# Fitting a minibinder to a flagellar operon protein

A phenylalanine sits on a short strand near the end of the target, a flagellar operon protein from Desulfuromonas. A 63-residue minibinder lays its own strand alongside that one and brings a helix over the aromatic ring. All the structures and binding outcomes here come from computation, and none has been measured.

Target sequence: MATPAVRHAAKDVGTIRFSAHSRQRMLKRGVQFSAGQLARIEEALITLQHKGSRTSVVMVDGAALVVSVPQATVVTVVDQAGLRDQVFTNIDSAVFA

Starting binder: QPVIFPFEDIEELIEQLIRELRKLKAELKDGGLSKRERRAKKRRYRQIARFLKIVIAQEAANQ

In silico complex, binder last:
């Protein structure tokens, strides 16, 4: 079955991916996202793609994800302390999923 | 449903977060909310308030 071209109305709907770096951070911190959380993150990604966002910080419950929107990729995962150290350079949106 | 705050700079983000907190506070005073709706708005308020503290602290450090 061909992936619906995003319900036949839009193209380039991607499933969100996690970079090797973000997966290492998730493993180290014991962070996993439920199917429901992933669905919420992917819903946010679709809206960000439509708006032309480039880099977004996406909050999901207790975690913050830095997401490269054109690549549909979580670049890193941070907690509250990590956000303090995260440079907001090139981040153009914040999302509460 | 996600809540999205586009911004060009940190000061704009801070202003938007404060505005959203004020909006949520006003909505929570409205007697028309179901118990589930009220819980969801309180949770969102806490999430945004926590993030706002981080953004303000980071802005102060960056001078």

That phenylalanine is the target's F96. The binder's strand pairs with the backbone of target A94 and F96, then leads through a loop into two helices. Each step makes one or more swaps in the parent sequence, meaning the best design so far, and only an improvement replaces that parent.

## I to V at position 4

What happens with I to V at position 4, where the binder's strand rests against target T47, L48 and V95? The modelled interaction gets weaker, and I4 stays. Valine keeps those neighbours and adds target K51, so the contacts do not explain the loss. Its shorter side chain may fill the space less well.

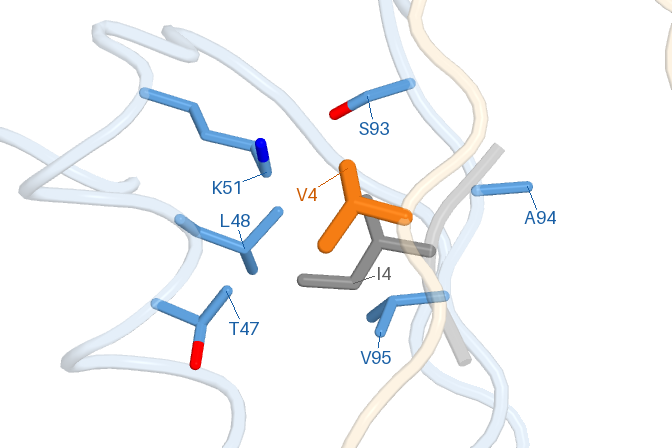
I to V at position 4 near target T47, L48, K51 and V95, with the old side chain gray, the new one orange and target residues blue. These views use one predicted model apiece and draw its polar contacts as dashes; the text goes by what most predictions agree on, which may be fewer bonds.

## R to K at position 43, Q to E at position 47

How does the second helix take R to K at position 43 together with Q to E at position 47? Binder R43 has no lasting contact with the target, while Q47 lies against target F96. The variant is predicted to bind more tightly and becomes the parent sequence.

K43 forms a salt bridge with target D61, and E47 keeps the contact with F96. The new attraction plausibly outweighs the like charges now close together: binder K43 with target R40, and binder E47 with target D61. Neither swap is tested alone, so the credit belongs to the pair.

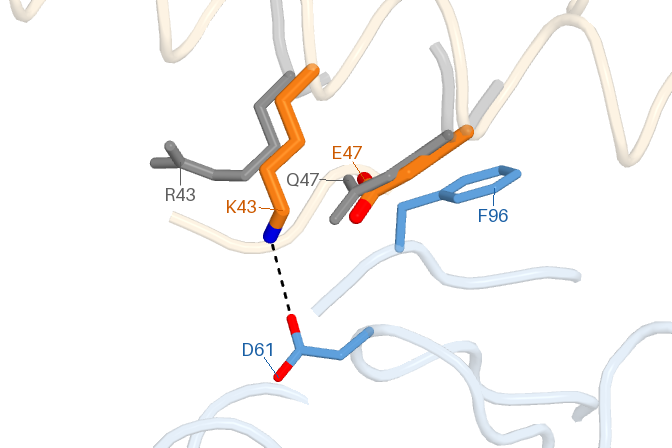
R to K at position 43 and Q to E at position 47, with target D61 and F96.

## I to Y at position 54

Binder I54, on the second helix, leans on target L83, so what does I to Y at position 54 do? It is predicted to be very harmful, and isoleucine stays. Tyrosine reaches target Q80 and F88 as well as L83. Elsewhere, binder K43 settles against target D61 and binder I4 loses target L48. The bulky ring may shift the whole binder, which would explain why touching more of the target does not help.

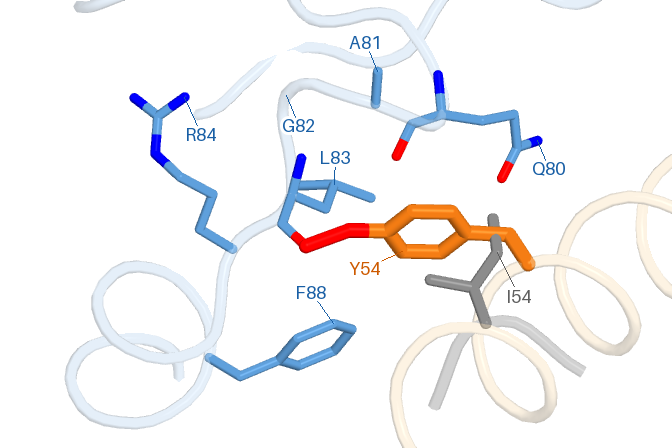
I to Y at position 54, with target Q80, L83, R84 and F88.

## R to S at position 50

Does R to S at position 50 matter, on a turn of the second helix that only grazes target Q80? The swap is predicted to be harmless but brings no gain, so the parent keeps R50. Serine grazes Q80 too, suggesting that arginine's length and charge contribute little here.

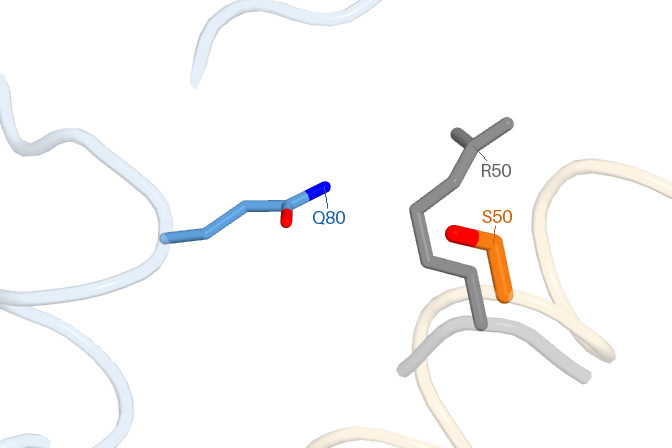
R to S at position 50, with target Q80.

## F to Y at position 5, V to A at position 55

What comes of combining F to Y at position 5 with V to A at position 55? Binder F5 pairs its backbone with target A94 and lies against F96, while V55 in the second helix brushes target F88. The modelled interaction gets much weaker, and both swaps are dropped.

Y5 retains the old contacts, but A55 no longer touches the target consistently. Binder V3 loses its backbone hydrogen bond to target F96, binder F51 trades target L83 and A94 for V57, and binder P2 gains target T47. The added hydroxyl, the smaller helix residue or both may disturb how strand and helix sit together.

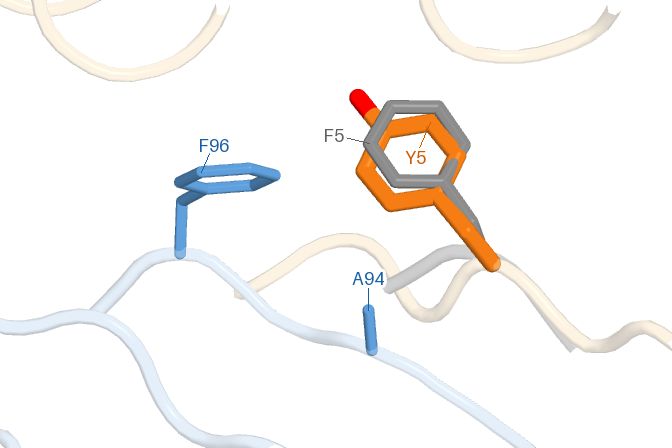
F to Y at position 5, with target A94 and F96.

## I to L at position 10, L to V at position 13

How does the first helix respond to I to L at position 10 and L to V at position 13? Binder I10 sits against target F88, and L13 lightly touches target A94. This variant is predicted to bind far more weakly and is set aside. It has no reliable placement on the target, so its contacts cannot be read. Both swaps preserve hydrophobic character, which points to shape or size as the likely problem.

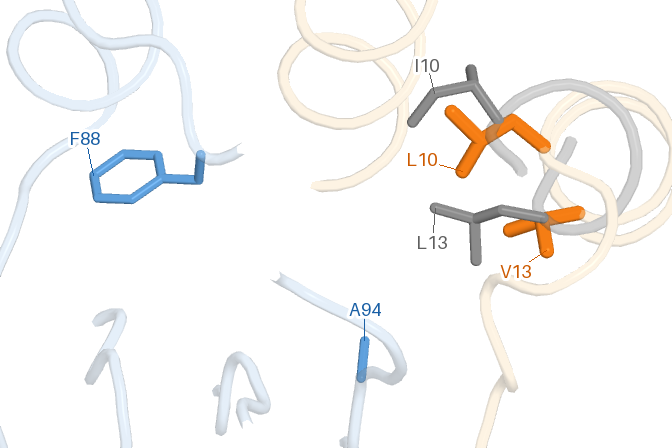
I to L at position 10 and L to V at position 13, with target F88 and A94.

## F to M at position 51, Q to R at position 58

What about F to M at position 51 with Q to R at position 58, both in the second helix? Binder F51 nestles among target M59, L83, F88, A94 and F96. Binder Q58 hydrogen bonds to the backbone of target L83 and Q86 and touches F88.

The pair is predicted to be very harmful, so the parent stands. No trustworthy bound arrangement emerges. Flexible methionine may fill the hydrophobic patch less well than a ring, and arginine may not reproduce glutamine's hydrogen bond geometry, but the two effects cannot be separated.

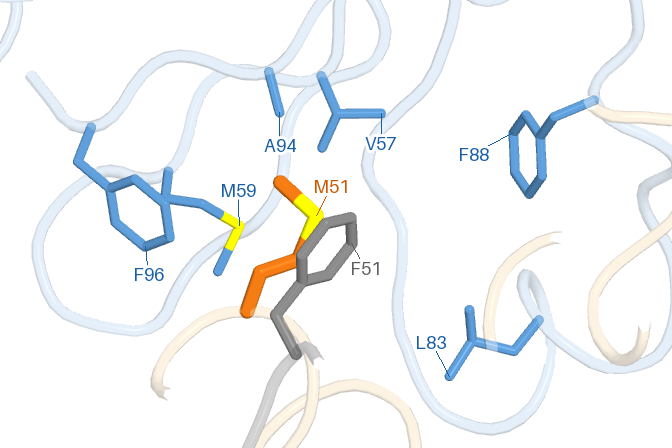
F to M at position 51, with target M59, L83, F88, A94 and F96.

## I to L at position 48, R to M at position 50

Where do I to L at position 48 and R to M at position 50 lead? On the second helix, I48 presses against target F96 and R50 skims target Q80. The modelled interaction gets far weaker, and neither swap is kept. The binder's location becomes uncertain. Since serine is tolerated at position 50, suspicion falls on leucine's different branching beside F96, although methionine could have a cost of its own.

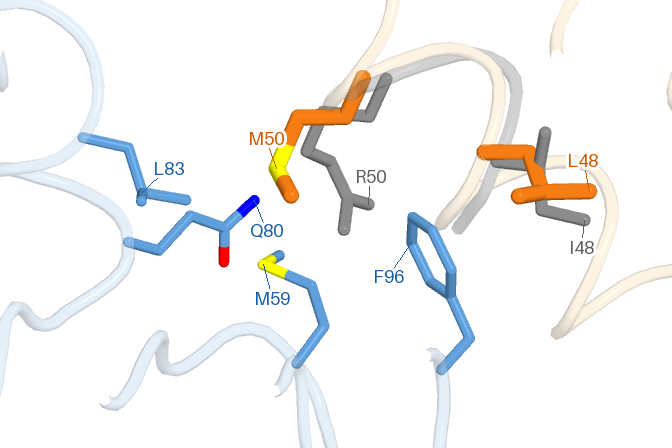
I to L at position 48 and R to M at position 50, with target M59, Q80, L83 and F96.

## I to V at position 10

What does I to V at position 10 change, where the first helix meets target F88? Predicted binding is about the same, and the parent retains I10. Valine makes only glancing contact with F88, so close packing here seems dispensable. This does not settle the earlier double swap, because leucine and valine branch differently.

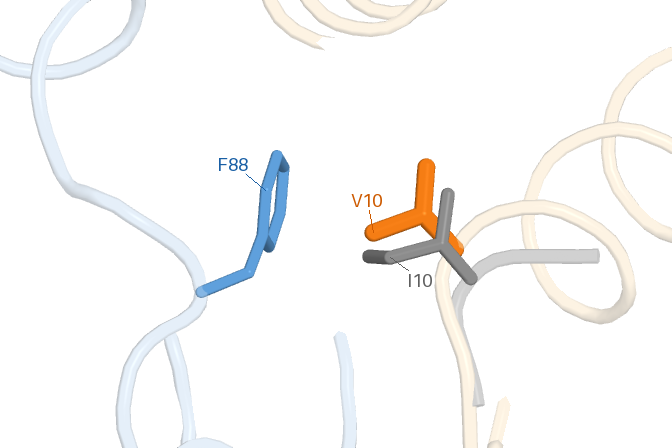
I to V at position 10, with target F88.

## F to S at position 5

Binder F5 offers its backbone to target A94 and its ring to F96, so how does F to S at position 5 fare? The variant is predicted to bind much more weakly and is discarded. It cannot be placed with confidence. Serine could in principle make the same backbone bond, which suggests that the ring is needed to hold the strand in position.

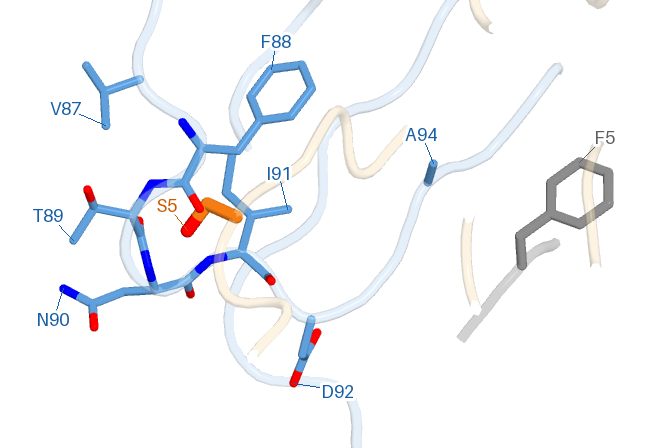
F to S at position 5, overlaid on the parent's pose, with target F88, I91, D92 and A94.

## L to I at position 17, F to M at position 51

What follows from L to I at position 17 alongside F to M at position 51? L17, in the binder's first helix, just reaches target F96, while F51 occupies the patch formed by target M59, L83, F88, A94 and F96. The modelled interaction gets much weaker, leaving the parent unchanged. There is no dependable structure to inspect. Both variants carrying M51 fare badly, which implicates the lost ring, though each includes a second swap.

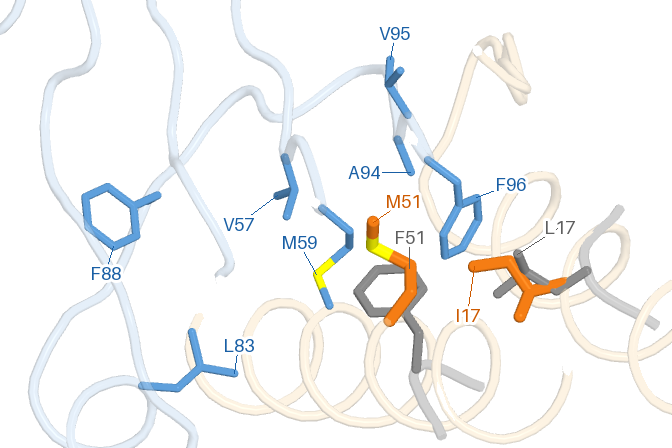
L to I at position 17 and F to M at position 51, with target M59, L83, F88 and F96.

## F to K at position 7

What is the effect of F to K at position 7, in the loop after the binder's strand? F7 lies against target I91, D92 and S93, and its backbone hydrogen bonds to that of D92. The swap is predicted to be very harmful and is not kept. The binding geometry is unresolved. Although the acidic D92 is nearby, a positive charge apparently cannot replace the ring's broad packing surface.

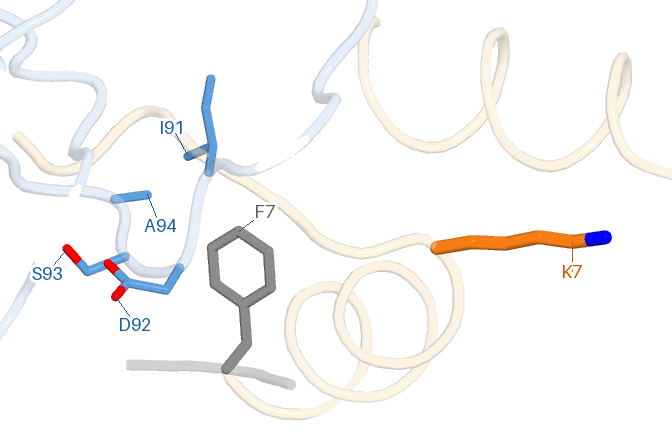
F to K at position 7, overlaid on the parent's pose, with target I91, D92 and S93.

## F to W at position 5

How does F to W at position 5 play out, where the binder's strand meets target A94 and F96? Predicted binding is far weaker, so F5 remains. The variant finds no convincing position on the target. Tryptophan may be too large where serine is too small, implying a space closely matched to phenylalanine.

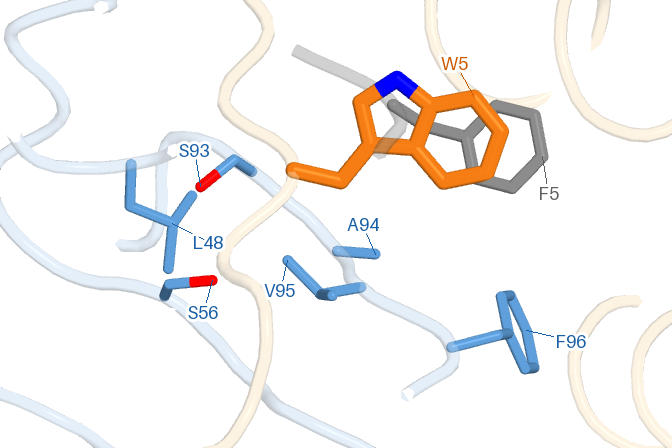
F to W at position 5, overlaid on the parent's pose, with target L48, A94, V95 and F96.

## F to W at position 7

And F to W at position 7, replacing the ring beside target I91, D92 and S93? The modelled interaction gets much weaker, and the swap is dropped. Any new contacts are too uncertain to describe. Aromatic character alone seems insufficient, and the loop probably depends on phenylalanine's particular size and shape.

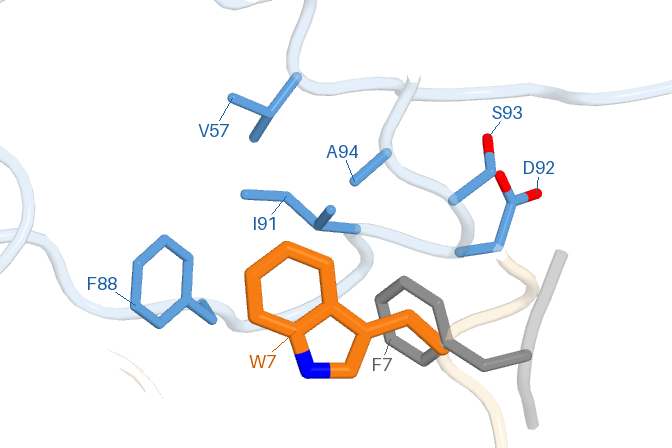
F to W at position 7, with target F88, I91, D92 and S93.

## F to I at position 7, I to R at position 54

What if F to I at position 7 accompanies I to R at position 54? Binder F7 contacts target I91, D92 and S93, and binder I54 rests on target L83. Together the swaps are predicted to be very harmful, and neither carries forward. The complex has no well-defined arrangement. Either swap could be responsible, since one removes a ring, the other puts charge beside a leucine, and both positions have already been sensitive to single swaps.

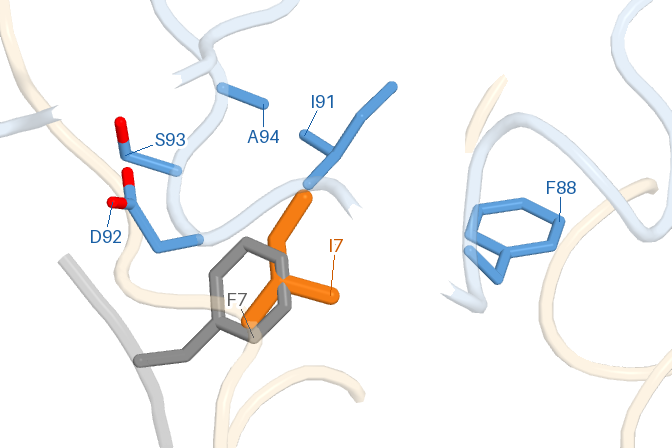
F to I at position 7, with target F88, I91, D92 and S93.

## P to T at position 6

What does P to T at position 6 do to the binder's strand, where proline only brushes target D92 and S93? The variant is predicted to bind much more tightly and becomes the parent sequence.

T6 now lies against target K51. Binder I4 gains target A44 and loses L48, while binder P2 loses target E43. Proline restricts the backbone and lacks an amide hydrogen, whereas threonine favors extended strands. A better-shaped strand, together with the K51 contact, is a plausible source of the gain.

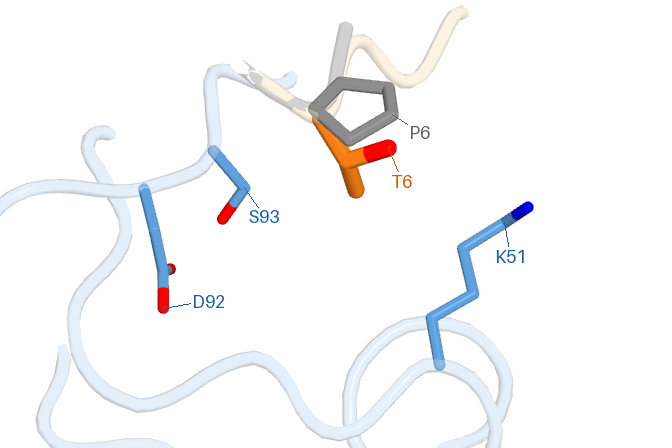
P to T at position 6, with target K51, D92 and S93.

## R to M at position 44

How does R to M at position 44 affect the second helix? Binder R44 rests against target F96 and hydrogen bonds to the backbone of F96 and A97. The modelled interaction is essentially unchanged, so R44 stays. Methionine loses the hydrogen bonds but still touches F96, and binder P2 regains target E43. Covering the ring may matter more here than the polar bonds do.

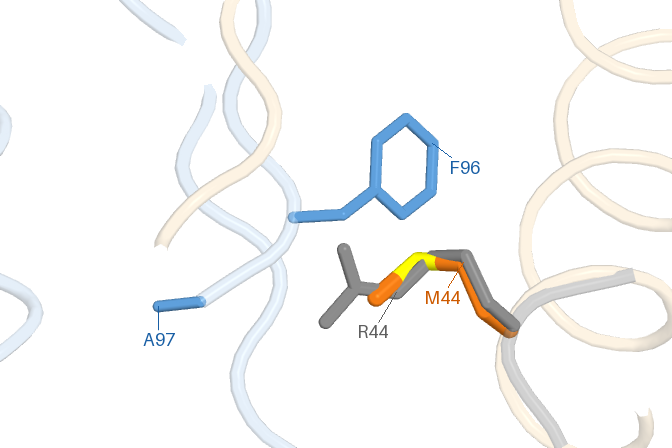
R to M at position 44, with target F96 and A97.

## The resulting design

The best design carries P to T at position 6, R to K at position 43 and Q to E at position 47. It is predicted to bind far more tightly than the starting binder, and its interface is modelled with confidence.

Final binder: QPVIFTFEDIEELIEQLIRELRKLKAELKDGGLSKRERRAKKKRYREIARFLKIVIAQEAANQ

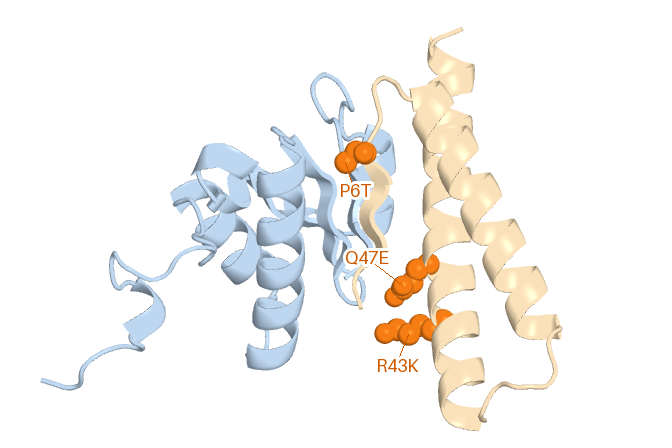
The whole final complex, with the target pale blue, the binder pale orange and side chains that differ from the start as orange spheres.

## What this target wants from a binder

The predictions favor a binder strand whose positions 3 and 5 pair with the backbone of target F96 and A94. Along it, they prefer isoleucine to valine at position 4 and strongly prefer threonine to proline at position 6. Phenylalanine is favored at binder positions 5 and 7, where both the polar replacements tried and the larger tryptophan are predicted to be very harmful.

On the second helix, the favored design covers target F96 and the patch around M59, L83 and F88 with hydrophobic binder residues I48, F51 and I54, while Q58 hydrogen bonds to the target backbone. The evidence for positions 48, 51 and 58 comes only from paired swaps. Binder K43 and E47 are predicted to be helpful together, probably through the salt bridge from K43 to target D61.

There is some freedom at the edges, where valine at binder position 10, methionine at 44 and serine at 50 are each predicted to be harmless. The predictions argue against replacing the binder's interface phenylalanines, putting a bulky ring at position 54, or assuming that one hydrophobic side chain can stand in for another.